A glutamate flanked by alanine and methionine side chains sits on a helical face of the target, a plasmid mobilization protein from Holdemanella. The nanobody variants below address this face. All complexes are computer models, so every binding outcome is a prediction and not a measurement.

Target: MNKDKFIAFRVSNTEYEAIKNKSKELGFKNVSLYARKKMLTDKDEYLYNVDRILNLYSHLAQLEMEFETIKNEAGLSEHEILNYEKEFVNIENQLDEIK

Starting nanobody: EVQLVESGGGVVQPGGSLRLSCAASGFGGGKPSIYWYRQAAGIERELIARIYGPSITDYVDSVKGRFTISRDNSENTMYLQMNSLRAEDTGLYYCAKKQISDETGELVIIWGQGTLVTVSS

This is the structural model for those sequences.
Amino acid sequence: MNKDKFIAFRVSNTEYEAIKNKSKELGFKNVSLYARKKMLTDKDEYLYNVDRILNLYSHLAQLEMEFETIKNEAGLSEHEILNYEKEFVNIENQLDEIK
Amino acid sequence: EVQLVESGGGVVQPGGSLRLSCAASGFGGGKPSIYWYRQAAGIERELIARIYGPSITDYVDSVKGRFTISRDNSENTMYLQMNSLRAEDTGLYYCAKKQISDETGELVIIWGQGTLVTVSS
Repeated sequence: MNKDKFIAFRVSNTEYEAIKNKSKELGFKNVSLYARKKMLTDKDEYLYNVDRILNLYSHLAQLEMEFETIKNEAGLSEHEILNYEKEFVNIENQLDEIK
Repeated sequence: EVQLVESGGGVVQPGGSLRLSCAASGFGGGKPSIYWYRQAAGIERELIARIYGPSITDYVDSVKGRFTISRDNSENTMYLQMNSLRAEDTGLYYCAKKQISDETGELVIIWGQGTLVTVSS
């Protein structure tokens, strides 16, 4: 395949070193190949990851709803209930951080 | 610093509709997870609906198909659209936020003041 077009943009020295190191870490022959691959990233792979994150939110919601149903009937102390609810919030916070 | 303010309650006939609002401030950004609770006279507050993350909603069986949670474009106001209202839907409606205090590490539930919904024939 003949590459007859050029794409260029300026980066800081810090950005250049980070891109170069990531290219080497992932086994690319040079920075240009890495950059081209990254820019052509498959949109379907991105949407797949979004779908999985949404599924995790849905599972968390289902688990919390089931907990609400049984928490008083299960004889849990108020302290135990608050600890479970704290864990649900912790999991949600971690999901919110996934890009 | 987090504050929640409910509004939109009122008196409505059975079969009617109301839209409640929960205005949220002090979150520092993002899309807060918000819970809706209701409390009938002499009964403990019960969870009825919530919205998580980008758009995940869940409802208890007694309101499924009749109630819908949504957010406005700014993401700072949550709505509860209540349709096909019944006498047993009468009560105080609260929105709530569950969070972990940065200061103490403990779970904190932030409540609004409540808005009264009365469904009477």

Numbering runs sequentially along each chain, not by an antibody scheme. That glutamate is target Glu64. Substitutions are always in the binder, and each variant is built on and compared with the current lead, initially the starting nanobody.

## Variant 1

Binder Ile56 in CDR2 rests on target Tyr57, and CDR3's Ile100 on target Lys86 and Val89. What do I56Y and I100R do?

Result: The variant ranks worse and cannot be placed reliably. Tyrosine may crowd its site, or arginine may repel target Lys86.

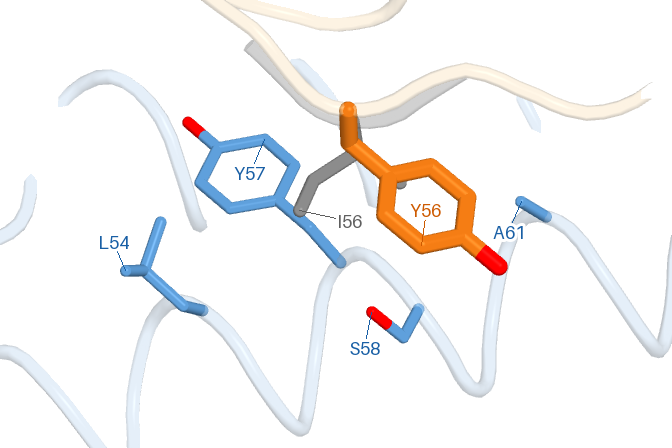
I56Y overlaid on the earlier pose near target Tyr57 and Ser58, with the old side chain gray, the new one orange and target residues blue. Each close-up shows one of several predicted models, with close polar atoms joined by dashes; the description keeps to bonds found in a majority of the models.

## Variant 2

In CDR3, Ile100 meets target Lys86 and Val89, while Leu107 covers target Leu82, Glu85 and Lys86. How do I100A and L107P fare?

Result: The ranking hardly moves, and the current lead stays. In a shifted pose, alanine makes only glancing contact, while proline keeps leucine's partners and adds target Val89. CDR1 trades hydrogen bonds to target Glu64 and Glu92 for bonds to Asp96, so gains may offset losses.

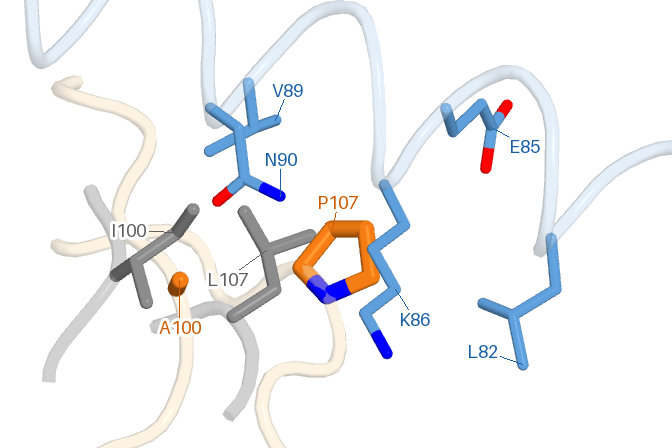
I100A and L107P near target Leu82, Lys86 and Val89, with the old binder overlaid on the new pose.

## Variant 3

CDR2's Pro54 lies against target Leu54 and Tyr57. What follows from P54M?

Result: It is predicted to be harmless but is not kept. Methionine finds no lasting partner, suggesting that proline's contacts are dispensable.

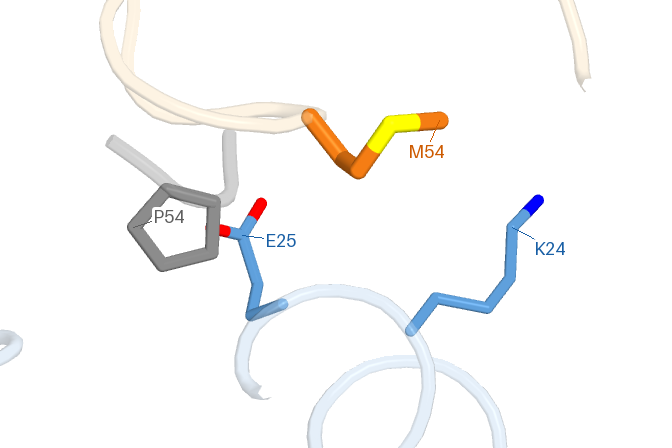
P54M with target Lys24 and Glu25, the old binder overlaid on the new pose.

## Variant 4

Binder Pro54 touches target Leu54 and Tyr57, and CDR3's Lys98 forms salt bridges with target Glu64, Glu68 and Glu85. What about P54F with K98L?

Result: The modelled interface deteriorates, leaving no dependable pose. Removing a positive charge among glutamates is a likely cause, though phenylalanine may contribute.

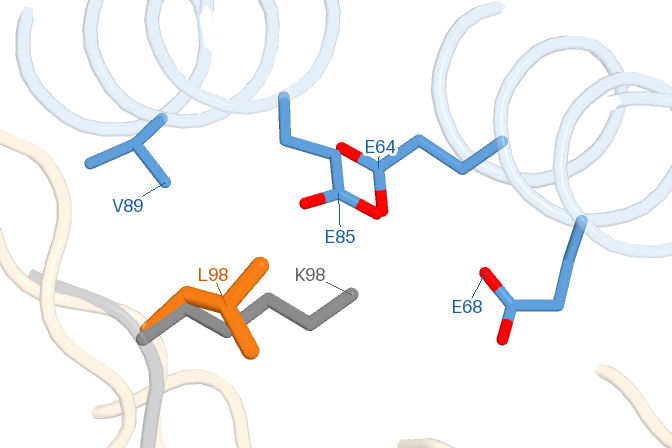
K98L among target Glu64, Glu68 and Glu85.

## Variant 5

In CDR3, Leu107 contacts target Leu82, Glu85 and Lys86, while Ile109 grazes target Glu85. How do L107N and I109R compare?

Result: They rank about level with the current lead, which stays. Asparagine retains only target Lys86, and arginine has no stable partner. The pose shifts, and new contacts from binder Lys31 may compensate.

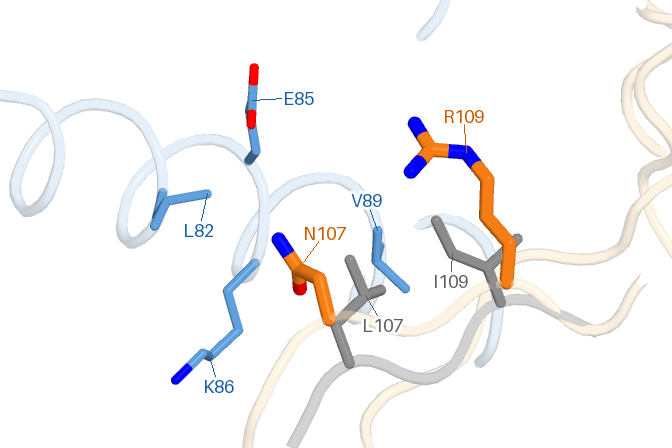
L107N and I109R near target Glu85 and Lys86, with the old binder overlaid on the new pose.

## Variant 6

CDR1's Gly29 has no consistent target contact. What does G29P do?

Result: It is predicted to be harmless and is not adopted. Proline also stays off the target, which may explain the tolerance.

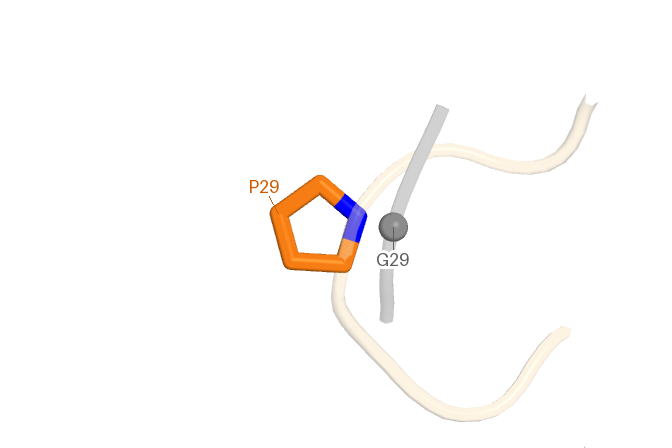
G29P, with no target residue close enough to draw.

## Variant 7

CDR2's Tyr52 lies against target Leu60, Ala61 and Glu92 and hydrogen-bonds to Glu64. Binder Ile56 touches target Tyr57. What comes of Y52F and I56V?

Result: The modelled interface improves, and this becomes the current lead. Phenylalanine loses the hydrogen bond but keeps the packing and adds target Tyr57, while valine touches target Tyr57 and Ser58. The smaller side chains may fit the helix more closely, though neither can be credited alone.

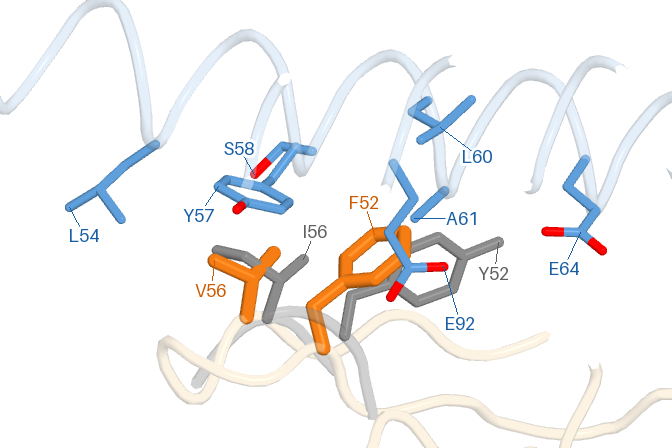
Y52F and I56V against target Tyr57, Ser58, Leu60 and Ala61.

## Variant 8

Binder Lys98 faces the target's cluster of glutamates. How does K98P fare?

Result: It ranks worse, with no trustworthy placement. Proline removes the charge and constrains the backbone, and either could unsettle CDR3.

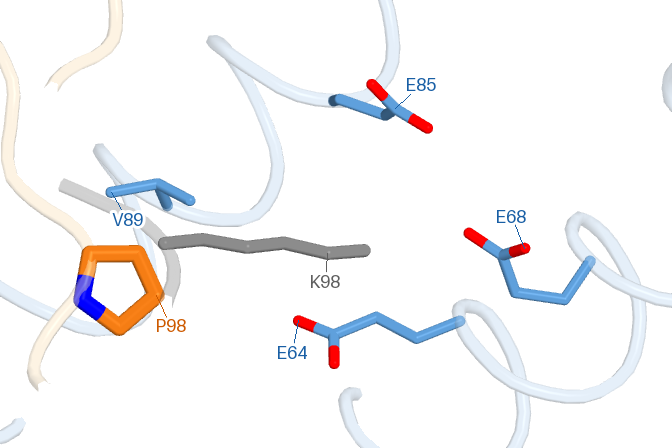
K98P near target Glu64, Glu68 and Glu85.

## Variant 9

In CDR1, Ser33 hydrogen-bonds to target Glu92, and Tyr35 leans on and hydrogen-bonds to target Glu64. What happens with S33H and Y35Q?

Result: The pair is predicted to be harmful, and the pose becomes uncertain. Both new side chains can donate hydrogen bonds, but perhaps not with the geometry these glutamates require.

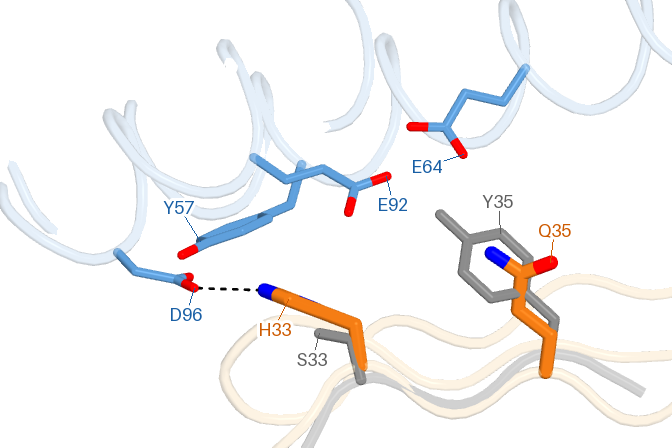
S33H and Y35Q near target Glu64 and Glu92.

## Variant 10

CDR2's Asp58 touches target Ala61 and Met65 and hydrogen-bonds to the backbone of target Gln62. What does D58L bring?

Result: The variant ranks better and becomes the current lead. Leucine keeps the contacts with target Ala61 and Met65, a nonpolar patch that probably disfavors a partly buried charge. The gain comes despite losses elsewhere, including binder Lys98's salt bridge to target Glu64.

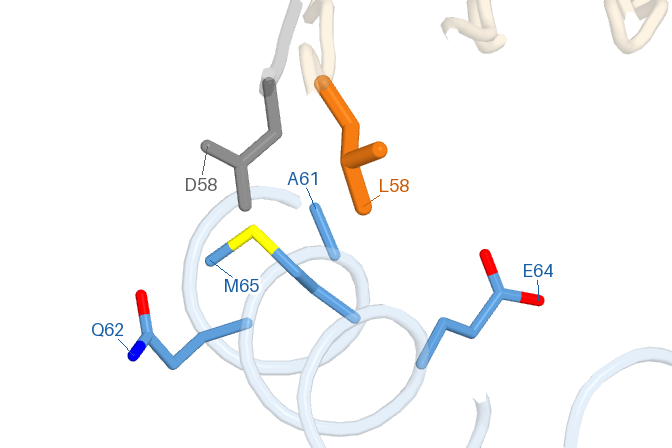
D58L beside target Ala61, Gln62 and Met65.

## Variant 11

CDR2's Arg50 forms salt bridges with target Glu64 and Glu92, and binder Val56 rests on target Tyr57. Where do R50N and V56N rank?

Result: They rank far worse. Binder Asn56 gains hydrogen bonds to target Ser58 and the Leu54 backbone, but binder Asn50 scarcely reaches target Glu64. Losing both salt bridges plausibly outweighs the new bonds.

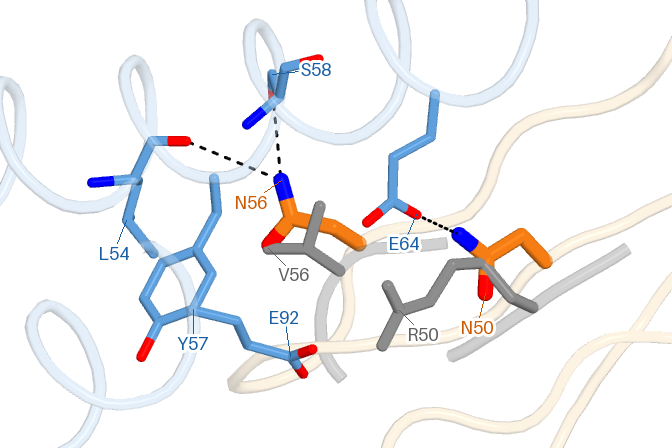
R50N and V56N near target Leu54, Ser58, Glu64 and Glu92.

## Variant 12

CDR3's Asp102 has no regular partner on the target. Does D102S matter?

Result: The ranking is essentially unchanged, and the current lead stays. Serine makes no lasting contact either, so this position probably lies outside the interface.

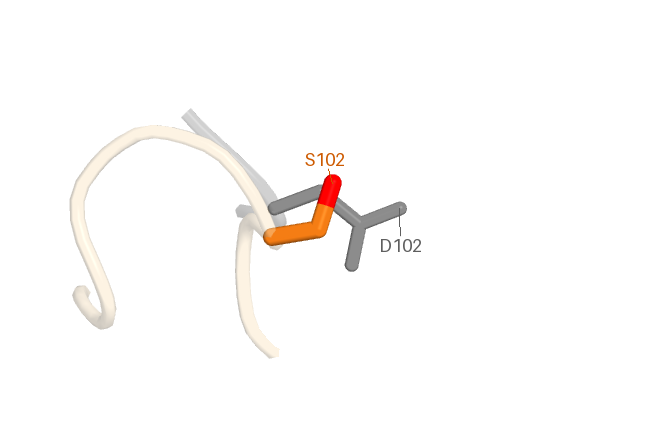
D102S, with no target residue near enough to show.

## Variant 13

Binder Ile100 and Leu107 share target Lys86 and Val89, and the leucine also meets target Glu85. What do I100W and L107V do?

Result: The modelled interface deteriorates sharply, and no reliable pose emerges. Tryptophan may be too bulky, or valine too short, to lie against this helix.

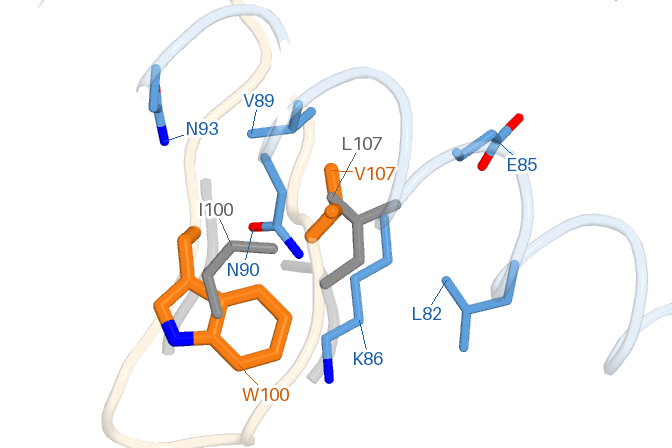
I100W and L107V near target Glu85, Lys86 and Val89.

## Variant 14

In the current lead, binder Lys98 forms a salt bridge with target Glu85. How does K98V compare?

Result: It ranks far worse and has no credible placement. Leucine, proline and valine all remove the charge, and all appear in poorer variants, suggesting that this acidic patch needs a positive partner.

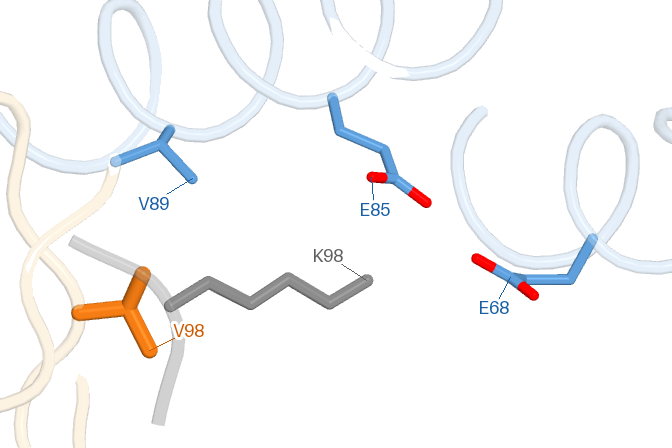
K98V near target Glu68, Glu85 and Val89.

## Variant 15

Binder Leu58 covers target Ala61 and Met65, and binder Ile100 meets target Lys86 and Val89. What follows from L58N and I100D?

Result: Together they are predicted to be harmful. Asparagine keeps leucine's partners, while aspartate loses target Val89 and only brushes Lys86. Both put polar groups on largely nonpolar surfaces, so either may be responsible.

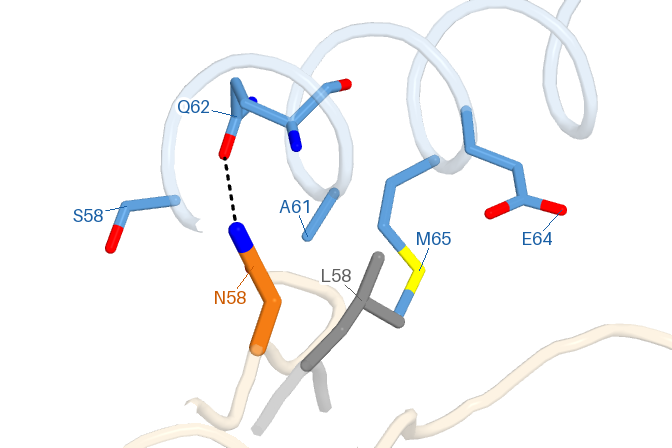
L58N beside target Ala61 and Met65.

## Variant 16

CDR2's Ser55 has no persistent target contact, while binder Leu58 sits on target Ala61 and Met65. What happens with S55G and L58G?

Result: The modelled interface improves greatly, making this the current lead. Binder Gly55 stays clear of the target and Gly58 only skims it. However, binder Arg50 and framework Leu47 now reach target Met65, and Leu47's backbone hydrogen-bonds to target Glu68. Extra room or loop flexibility may let these neighbors settle closer, though the two glycines' effects cannot be separated.

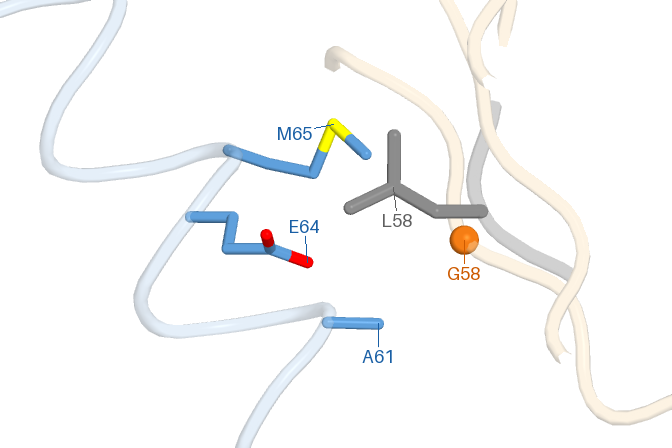
L58G beside target Ala61, Glu64 and Met65.

## Variant 17

Binder Phe52 nestles among target Tyr57, Leu60, Ala61 and Glu92, and binder Ile100 touches target Lys86, Val89 and Asn90. How do F52W and I100V fare?

Result: The pair ranks far worse. Tryptophan adds target Glu64, valine loses target Asn90, and the framework gives up its hydrogen bond to target Glu68 and a contact with Met65. The larger ring may prop the binder away, although valine could share the blame.

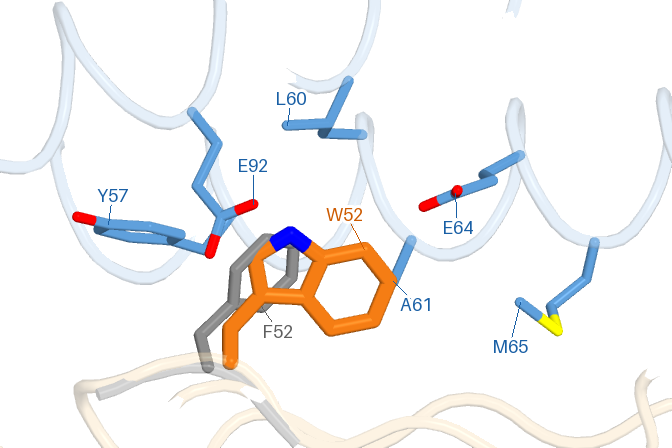
F52W among target Tyr57, Leu60, Glu64 and Glu92.

## Variant 18

Binder Val56 contacts target Leu54, Tyr57 and Ser58, while binder Gly58 grazes target Ala61 and Met65. What comes of V56L and G58M?

Result: The modelled interface deteriorates. Leucine loses target Leu54, and methionine settles on target Ala61 and Met65. Binder Leu47 and Arg50 lose the contacts that arrived with the glycines, suggesting that a side chain at position 58 competes with them for space.

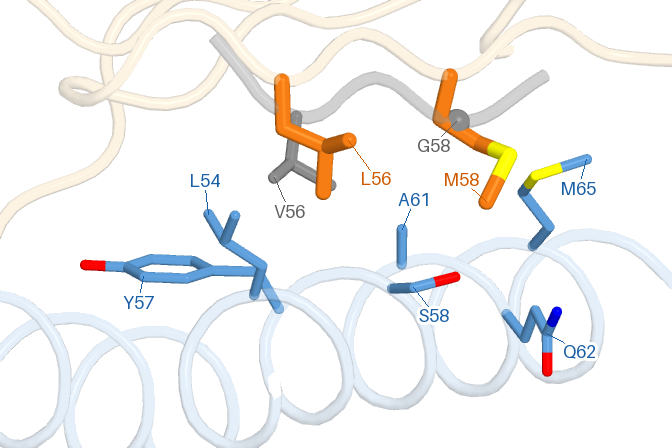
V56L and G58M near target Tyr57, Ser58, Ala61 and Met65.

## What the target wants

Variant 16 is the overall best. It carries Y52F, S55G, I56V and D58G, ranks far better than the start, and has a confidently predicted interface.

Its sequence: EVQLVESGGGVVQPGGSLRLSCAASGFGGGKPSIYWYRQAAGIERELIARIFGPGVTGYVDSVKGRFTISRDNSENTMYLQMNSLRAEDTGLYYCAKKQISDETGELVIIWGQGTLVTVSS

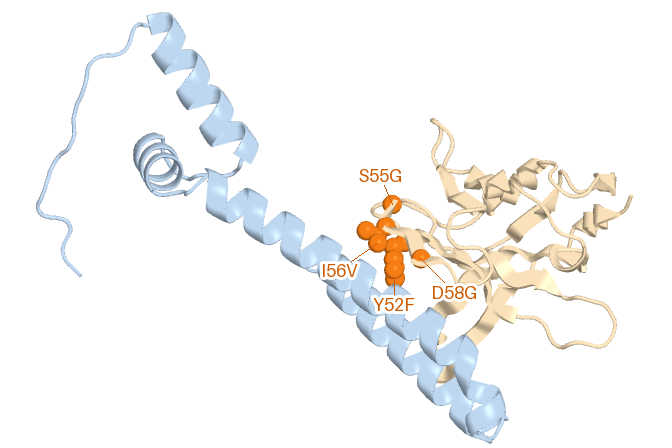
The whole final complex, with the target pale blue, the binder pale orange and side chains that differ from the start as orange spheres.

The predictions favor positive charges facing the target's glutamates: binder Arg50 for Glu64 and Glu92, and binder Lys98 for Glu85. Hydrogen bonds from binder Ser33 and Tyr35 support them.

Around these polar contacts, the models favor compact nonpolar packing. Binder Phe52 and Val56 fit around target Tyr57, and glycines at binder positions 55 and 58 accompany a fit in which framework Leu47 and Val60 both reach target Met65. Binder Ile100 and Leu107 cover target Lys86 and Val89, though an alanine and proline pair is tolerated there, and the backbone of binder Gly105 hydrogen-bonds to the same lysine. Binder positions 29, 54 and 102 each tolerate the lone substitution tried.

The clearest thing to avoid is removing the charge at binder position 98. With less certainty, because the substitutions come in pairs, the predictions also disfavor losing binder Arg50, enlarging positions 52 or 56, refilling position 58, and putting a charged or very bulky side chain at position 100.